A tryptophan on a β-strand is the most distinctive residue of this site on a Lachnospiraceae acylphosphatase, where strands rich in isoleucine and charged residues adjoin a helix. The binder was a nanobody. All structures and outcomes were computed, with each verdict resting on a predicted interface and none on an experiment.

Target sequence: MRLGPSSSENSEKGLKMEEHVRYHMIVSGRVQGVGFRYRVSHAANALGLTGWVTNCWNDTVELEVQGPPDVIGQMLDMAARSEAVWIEEIRKTRMELQKESGFHIR

Starting nanobody: EVQLVESGGGLVQTGDSLRLSCAASGSISENRVMAWFRQAPGKQRELVARVLADWFTSYADFAKVRFTISRDTAKQTVYLQMSSLRPEDTAVYYCAVNRRGQRYWGQGTQVTVSS

Numbering is sequential along each chain rather than by an antibody scheme. The binder residues discussed lie in CDR1 (29–33), CDR2 (50–58) and CDR3 (98–103); all others belong to the target. Initially, CDR1 paired with the backbone of the target strand at Glu88 and Ile90, CDR2 lay against the helix around Leu76 and Asp77, and CDR3 covered Trp86.

Round 1 put histidine in place of Asp54 and aspartate in place of Phe56, which was predicted to be very harmful to binding. Asp54 had formed a salt bridge with the target's Lys92, and Phe56 had rested on Gly73 and Gln74. The variant could not be placed reliably, leaving the cause unresolved, and the starting design remained the current lead.

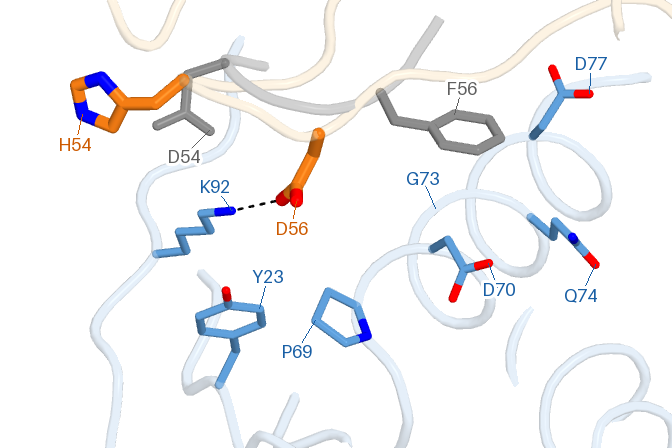
Histidine at 54 and aspartate at 56 near target Gly73, Gln74 and Lys92, with old side chains gray, new ones orange and target residues blue. The close-ups each come from a single predicted structure, whose polar contacts are dashed; the description keeps to bonds found in a majority of the models.

In round 2, with serine in place of Arg32 and tryptophan in place of Leu52, predicted affinity stood above that of the current lead. Serine gave up arginine's salt bridges to Glu88 and Glu89, although binder Arg99 now paired with Glu88. Tryptophan kept leucine's contacts with Leu76 and Asp77 and also reached Ala80, Ile87 and Ile90, plausibly filling a greasy space between helix and strand. Both replacements were carried forward.

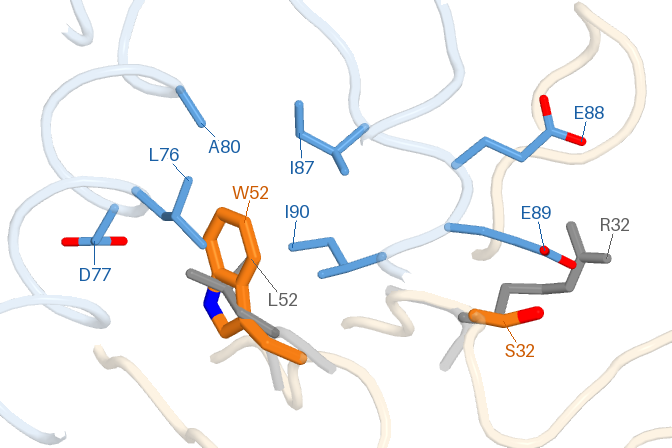
Tryptophan at 52 and serine at 32 with target Leu76, Ile87, Glu88, Glu89 and Ile90.

Swapped into the current lead in round 3, glutamine in place of Phe56 severely impaired modelled binding. The amide hydrogen-bonded to the backbone of Pro69, but the binder shifted, and its Trp55 left Met25, Ile72 and Gly73. The polar bond apparently could not repay the lost packing.

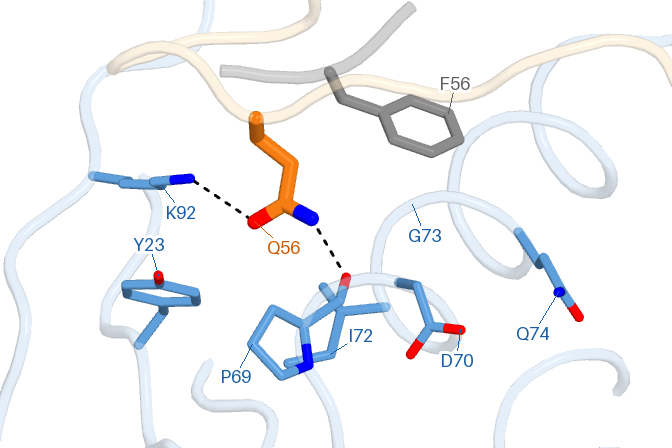
Glutamine at 56 near target Pro69, Ile72 and Gly73.

In round 4, methionine in place of Trp55 made the nanobody bind better in the prediction. Tryptophan had covered Met25, Ile72, Gly73, Leu76 and Lys92, whereas methionine touched Tyr23 and Lys92. The Asp54–Lys92 salt bridge, lost in round 2, returned, and binder Phe56 now lay against Tyr23, Met25, Pro69, Ile72 and Lys92. The slimmer side chain may have let its neighbor settle there. This became the current lead.

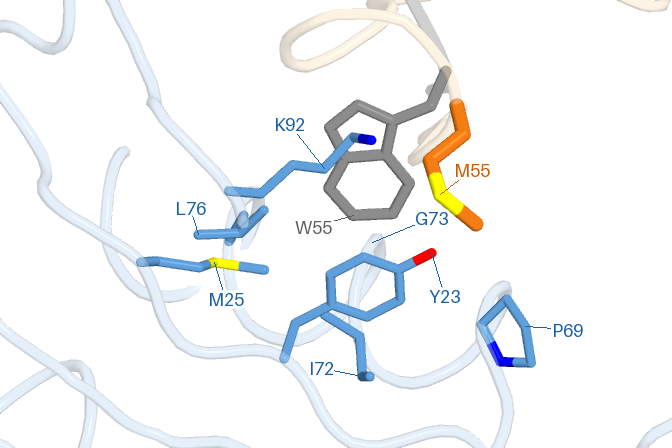
Methionine at 55 with target Tyr23, Met25, Ile72 and Lys92.

Tyrosine in place of Ser58, in round 5, rendered the binder less potent by prediction. Both side chains packed against the target's Asp77, so the contacts did not explain the decline.

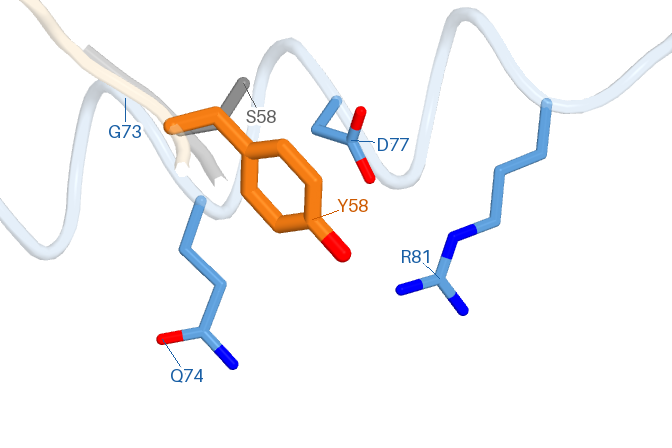
Tyrosine at 58 near target Asp77 and Arg81.

With arginine in place of Asn98 in round 6, the modelled binder appeared to hold on about as tightly. Either residue lay against Trp86 and Glu88 and hydrogen-bonded to the backbone of Ile87. The added charge formed no salt bridge, and asparagine was retained.

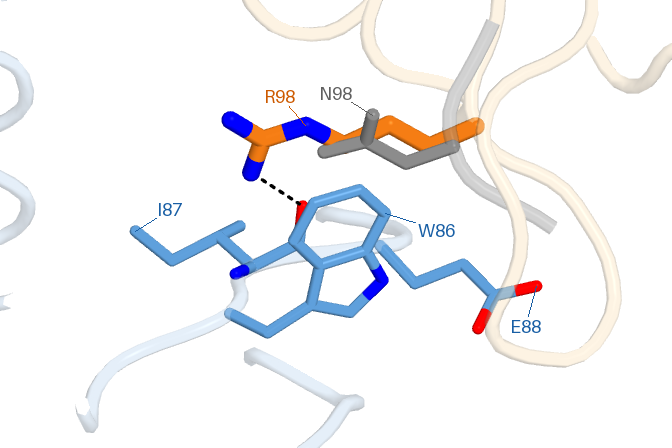
Arginine at 98 with target Trp86, Ile87 and Glu88.

For predicted binding, round 7's phenylalanine in place of Asn31 was inconsequential. Contacts with Glu89, Ile90 and Arg91 persisted, as did the main-chain hydrogen bond to Ile90, which may explain the tolerance for so different a side chain. The current lead was unchanged.

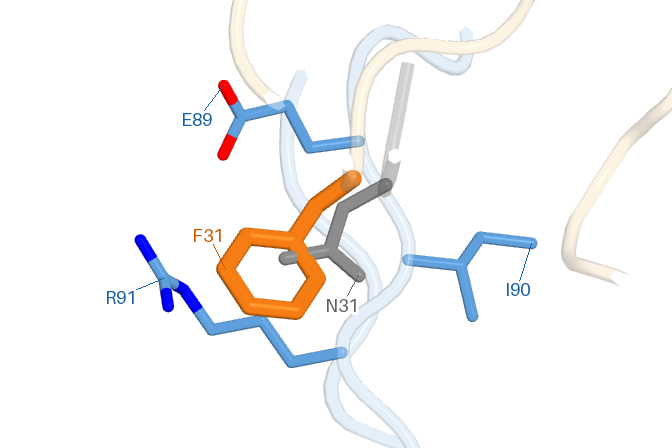
Phenylalanine at 31 with target Glu89, Ile90 and Arg91.

After round 8 put methionine in place of Ser29 and glycine in place of Phe56, expected affinity fell far below that of the current lead. No dependable arrangement of the complex emerged. The pair removed both the hydroxyl that bonded to Glu89 and the ring that covered the patch around Tyr23 and Ile72, and their effects could not be separated.

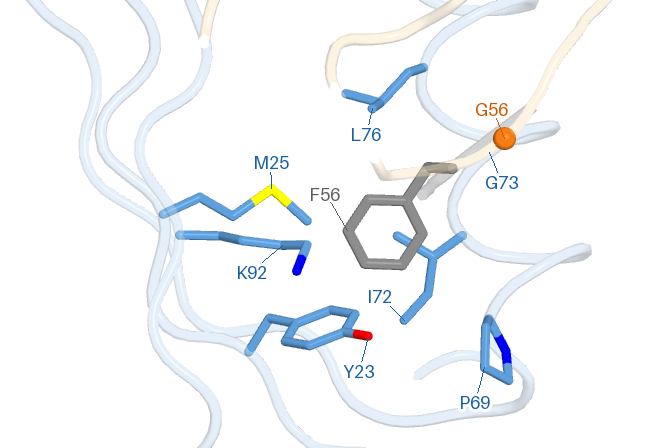
Glycine at 56 near target Tyr23, Met25, Pro69 and Ile72.

Round 9 introduced serine in place of Val33 and arginine in place of Gln102, greatly weakening predicted binding. Valine had packed on Ile87 and Glu88 and paired with the Glu88 backbone; serine only grazed Glu88. Position 102 was peripheral before and after, making valine's loss the likelier cause, though it was not tested alone.

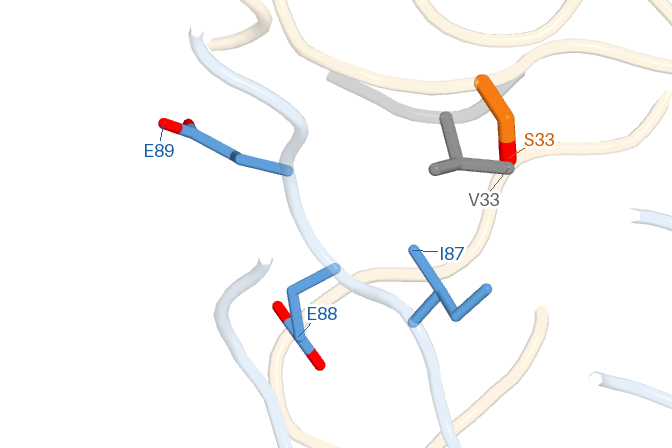
Serine at 33 with target Ile87, Glu88 and Glu89.

In round 10, leucine in place of Trp52 and tyrosine in place of Ser58 made the modelled nanobody bind far worse. Tyrosine gained a hydrogen bond to Arg81, but leucine kept only Ile90 of tryptophan's partners. Because tyrosine alone had cost less in round 5, the comparison supported a real contribution from Trp52.

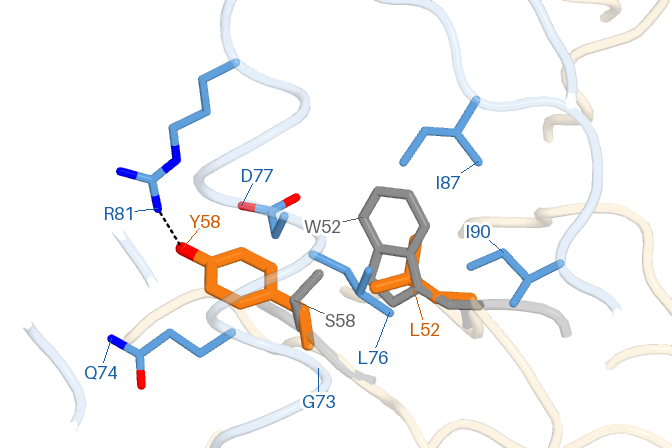
Leucine at 52 and tyrosine at 58 with target Leu76, Asp77, Arg81 and Ile90.

Tryptophan in place of Phe56, in round 11, left the binder much less potent by prediction. It kept phenylalanine's partners and added Gly73 and Leu76. Broader contact thus brought no benefit, perhaps because the larger ring was too bulky for this space.

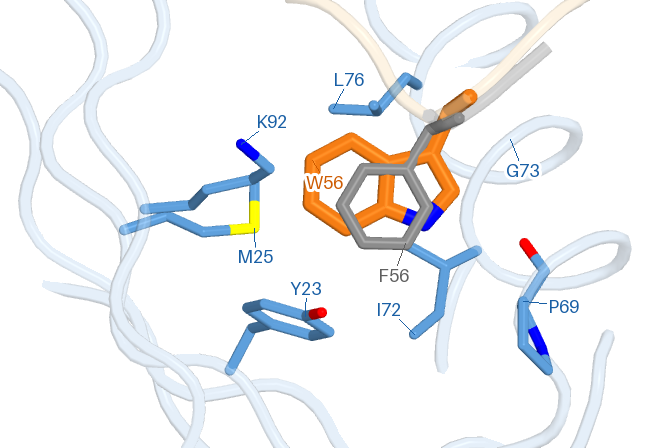
Tryptophan at 56 with target Tyr23, Met25, Ile72, Gly73 and Leu76.

With glycine in place of Ser29 in round 12, the binder was expected to bind about as tightly. The hydrogen bond to Glu89 disappeared, suggesting that it had contributed little. Serine was nonetheless retained.

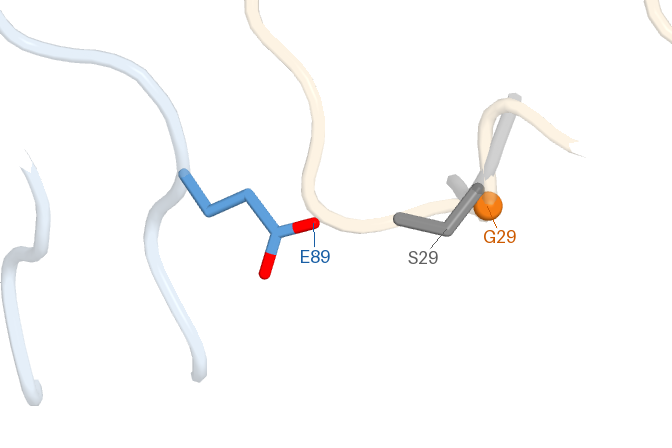
Glycine at 29 near target Glu89.

In round 13, proline in place of Arg99 was highly harmful to computed binding. Both residues merely brushed Glu88, yet binder Ser29, Val33 and Trp52 lost contacts with Glu89, Glu88 and Ala80, respectively. Proline restricts the backbone and lacks an amide hydrogen, so it may have distorted CDR3 and disturbed neighboring loops.

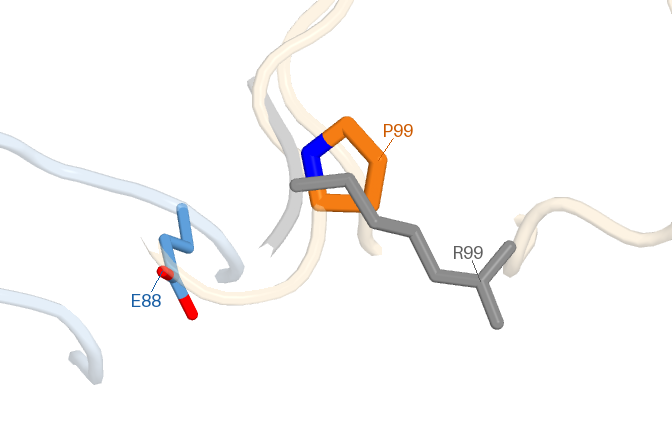
Proline at 99 near target Glu88.

Predicted affinity after round 14's threonine in place of Ser32 stood below that of the current lead. Neither residue engaged Glu88 or Glu89 appreciably, but the Ser29–Glu89 bond and the Met55–Lys92 contact were lost. The added methyl may have nudged CDR1, though the contacts gave no clear explanation.

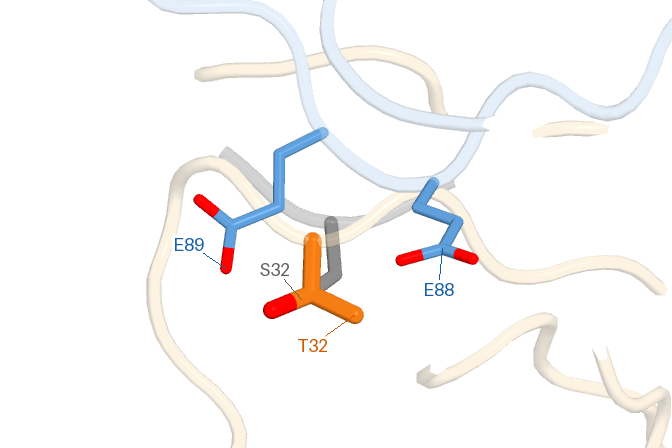
Threonine at 32 near target Glu88 and Glu89.

Brought together in round 15, methionine in place of Phe56 and histidine in place of Gln102 impaired modelled binding. Methionine held Tyr23, Met25 and Ile72 but released Pro69 and Lys92, and binder Asp54 and Met55 also lost their interactions with Lys92. Histidine stayed peripheral. Loosening around the lysine was a possible cause, but neither replacement was isolated.

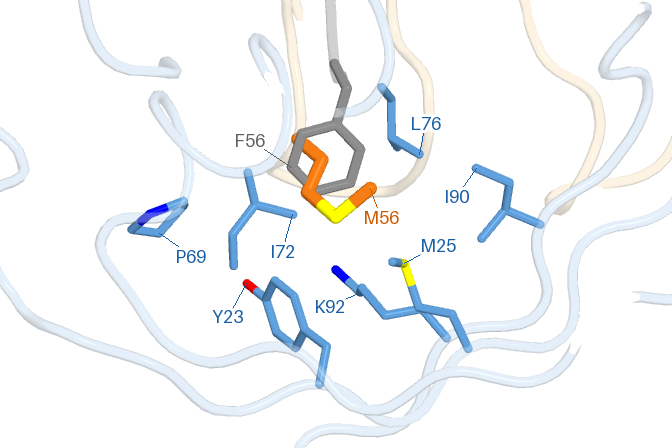
Methionine at 56 with target Tyr23, Met25, Ile72 and Lys92.

In round 16, phenylalanine in place of Ala53 made the nanobody bind far worse in the model. Alanine had scarcely reached Ile90 and Lys92; the ring packed against both, plus Tyr23 and Met25. Meanwhile, binder Met55 lost Tyr23 and Lys92, and Val33 lost Ile87, suggesting that the ring displaced better-fitting neighbors.

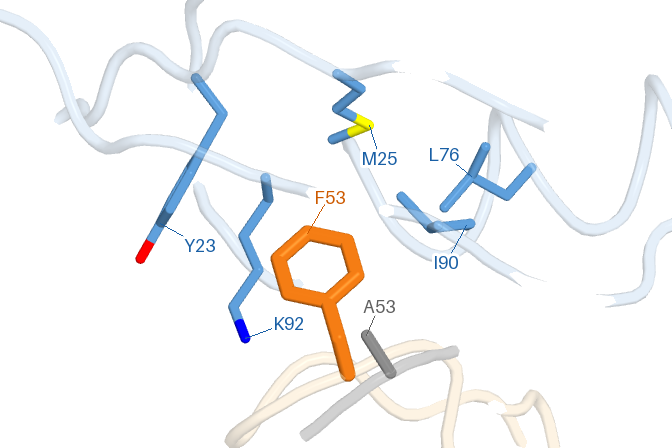
Phenylalanine at 53 with target Tyr23, Met25, Ile90 and Lys92.

Valine in place of Phe56, in round 17, rendered the binder more potent by prediction. It kept only Tyr23 and Ile72 of the ring's partners, and binder Met55 lost its contacts. However, Ala53 now packed on Lys92, Asp54 made a backbone hydrogen bond to that lysine, and Val33 reached Glu89. A compact hydrophobic residue may have let the loops sit closer to the strand. Valine was kept.

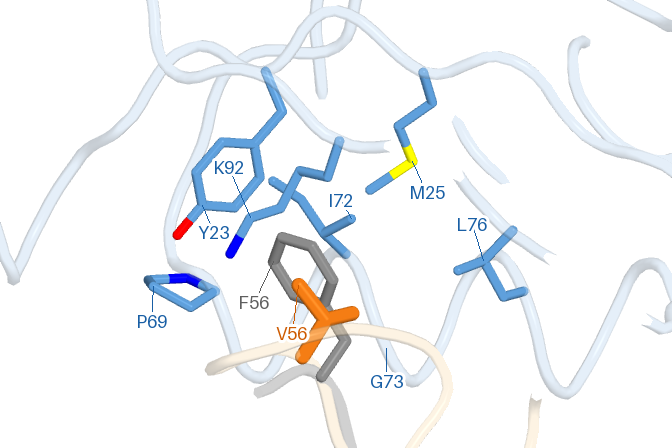
Valine at 56 with target Tyr23, Ile72 and Lys92.

This design, carrying Ser32, Trp52, Met55 and Val56, was the best overall, with a confidently modelled interface and predicted binding far better than at the start.

Final nanobody: EVQLVESGGGLVQTGDSLRLSCAASGSISENSVMAWFRQAPGKQRELVARVWADMVTSYADFAKVRFTISRDTAKQTVYLQMSSLRPEDTAVYYCAVNRRGQRYWGQGTQVTVSS

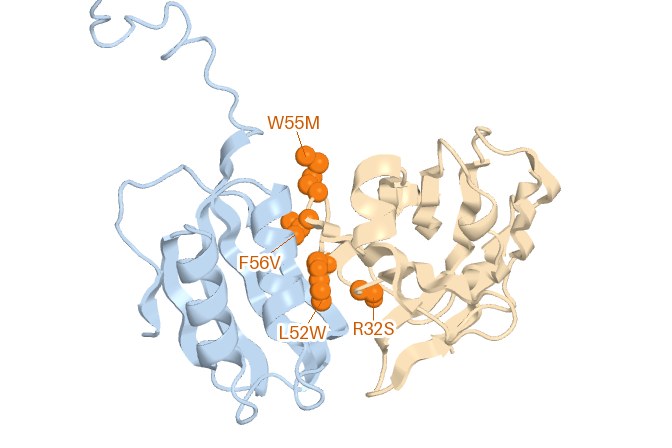
The final complex, with the target pale blue, the binder pale orange and side chains differing from the start as orange spheres.

The predictions favored a binder that paired with the target strand through the backbones of positions 31 and 33, probably helped by valine at 33, and set a large aromatic at 52 among the target's Leu76, Ile87 and Ile90. Binder Arg50 paired with Asp77, and Asn98 and Arg103 covered Trp86, although Arg50 and Arg103 were never varied. Near the target's Tyr23, Ile72 and Lys92, modest size was preferred: alanine at 53, methionine over tryptophan at 55, and a compact hydrophobic residue at 56. Positions 29, 31 and 98 each tolerated a replacement. The predictions disfavored added bulk at 53, 56 and 58, glutamine at 56, threonine for serine at 32, and proline at 99. Fit appeared to matter more than the extent of contact.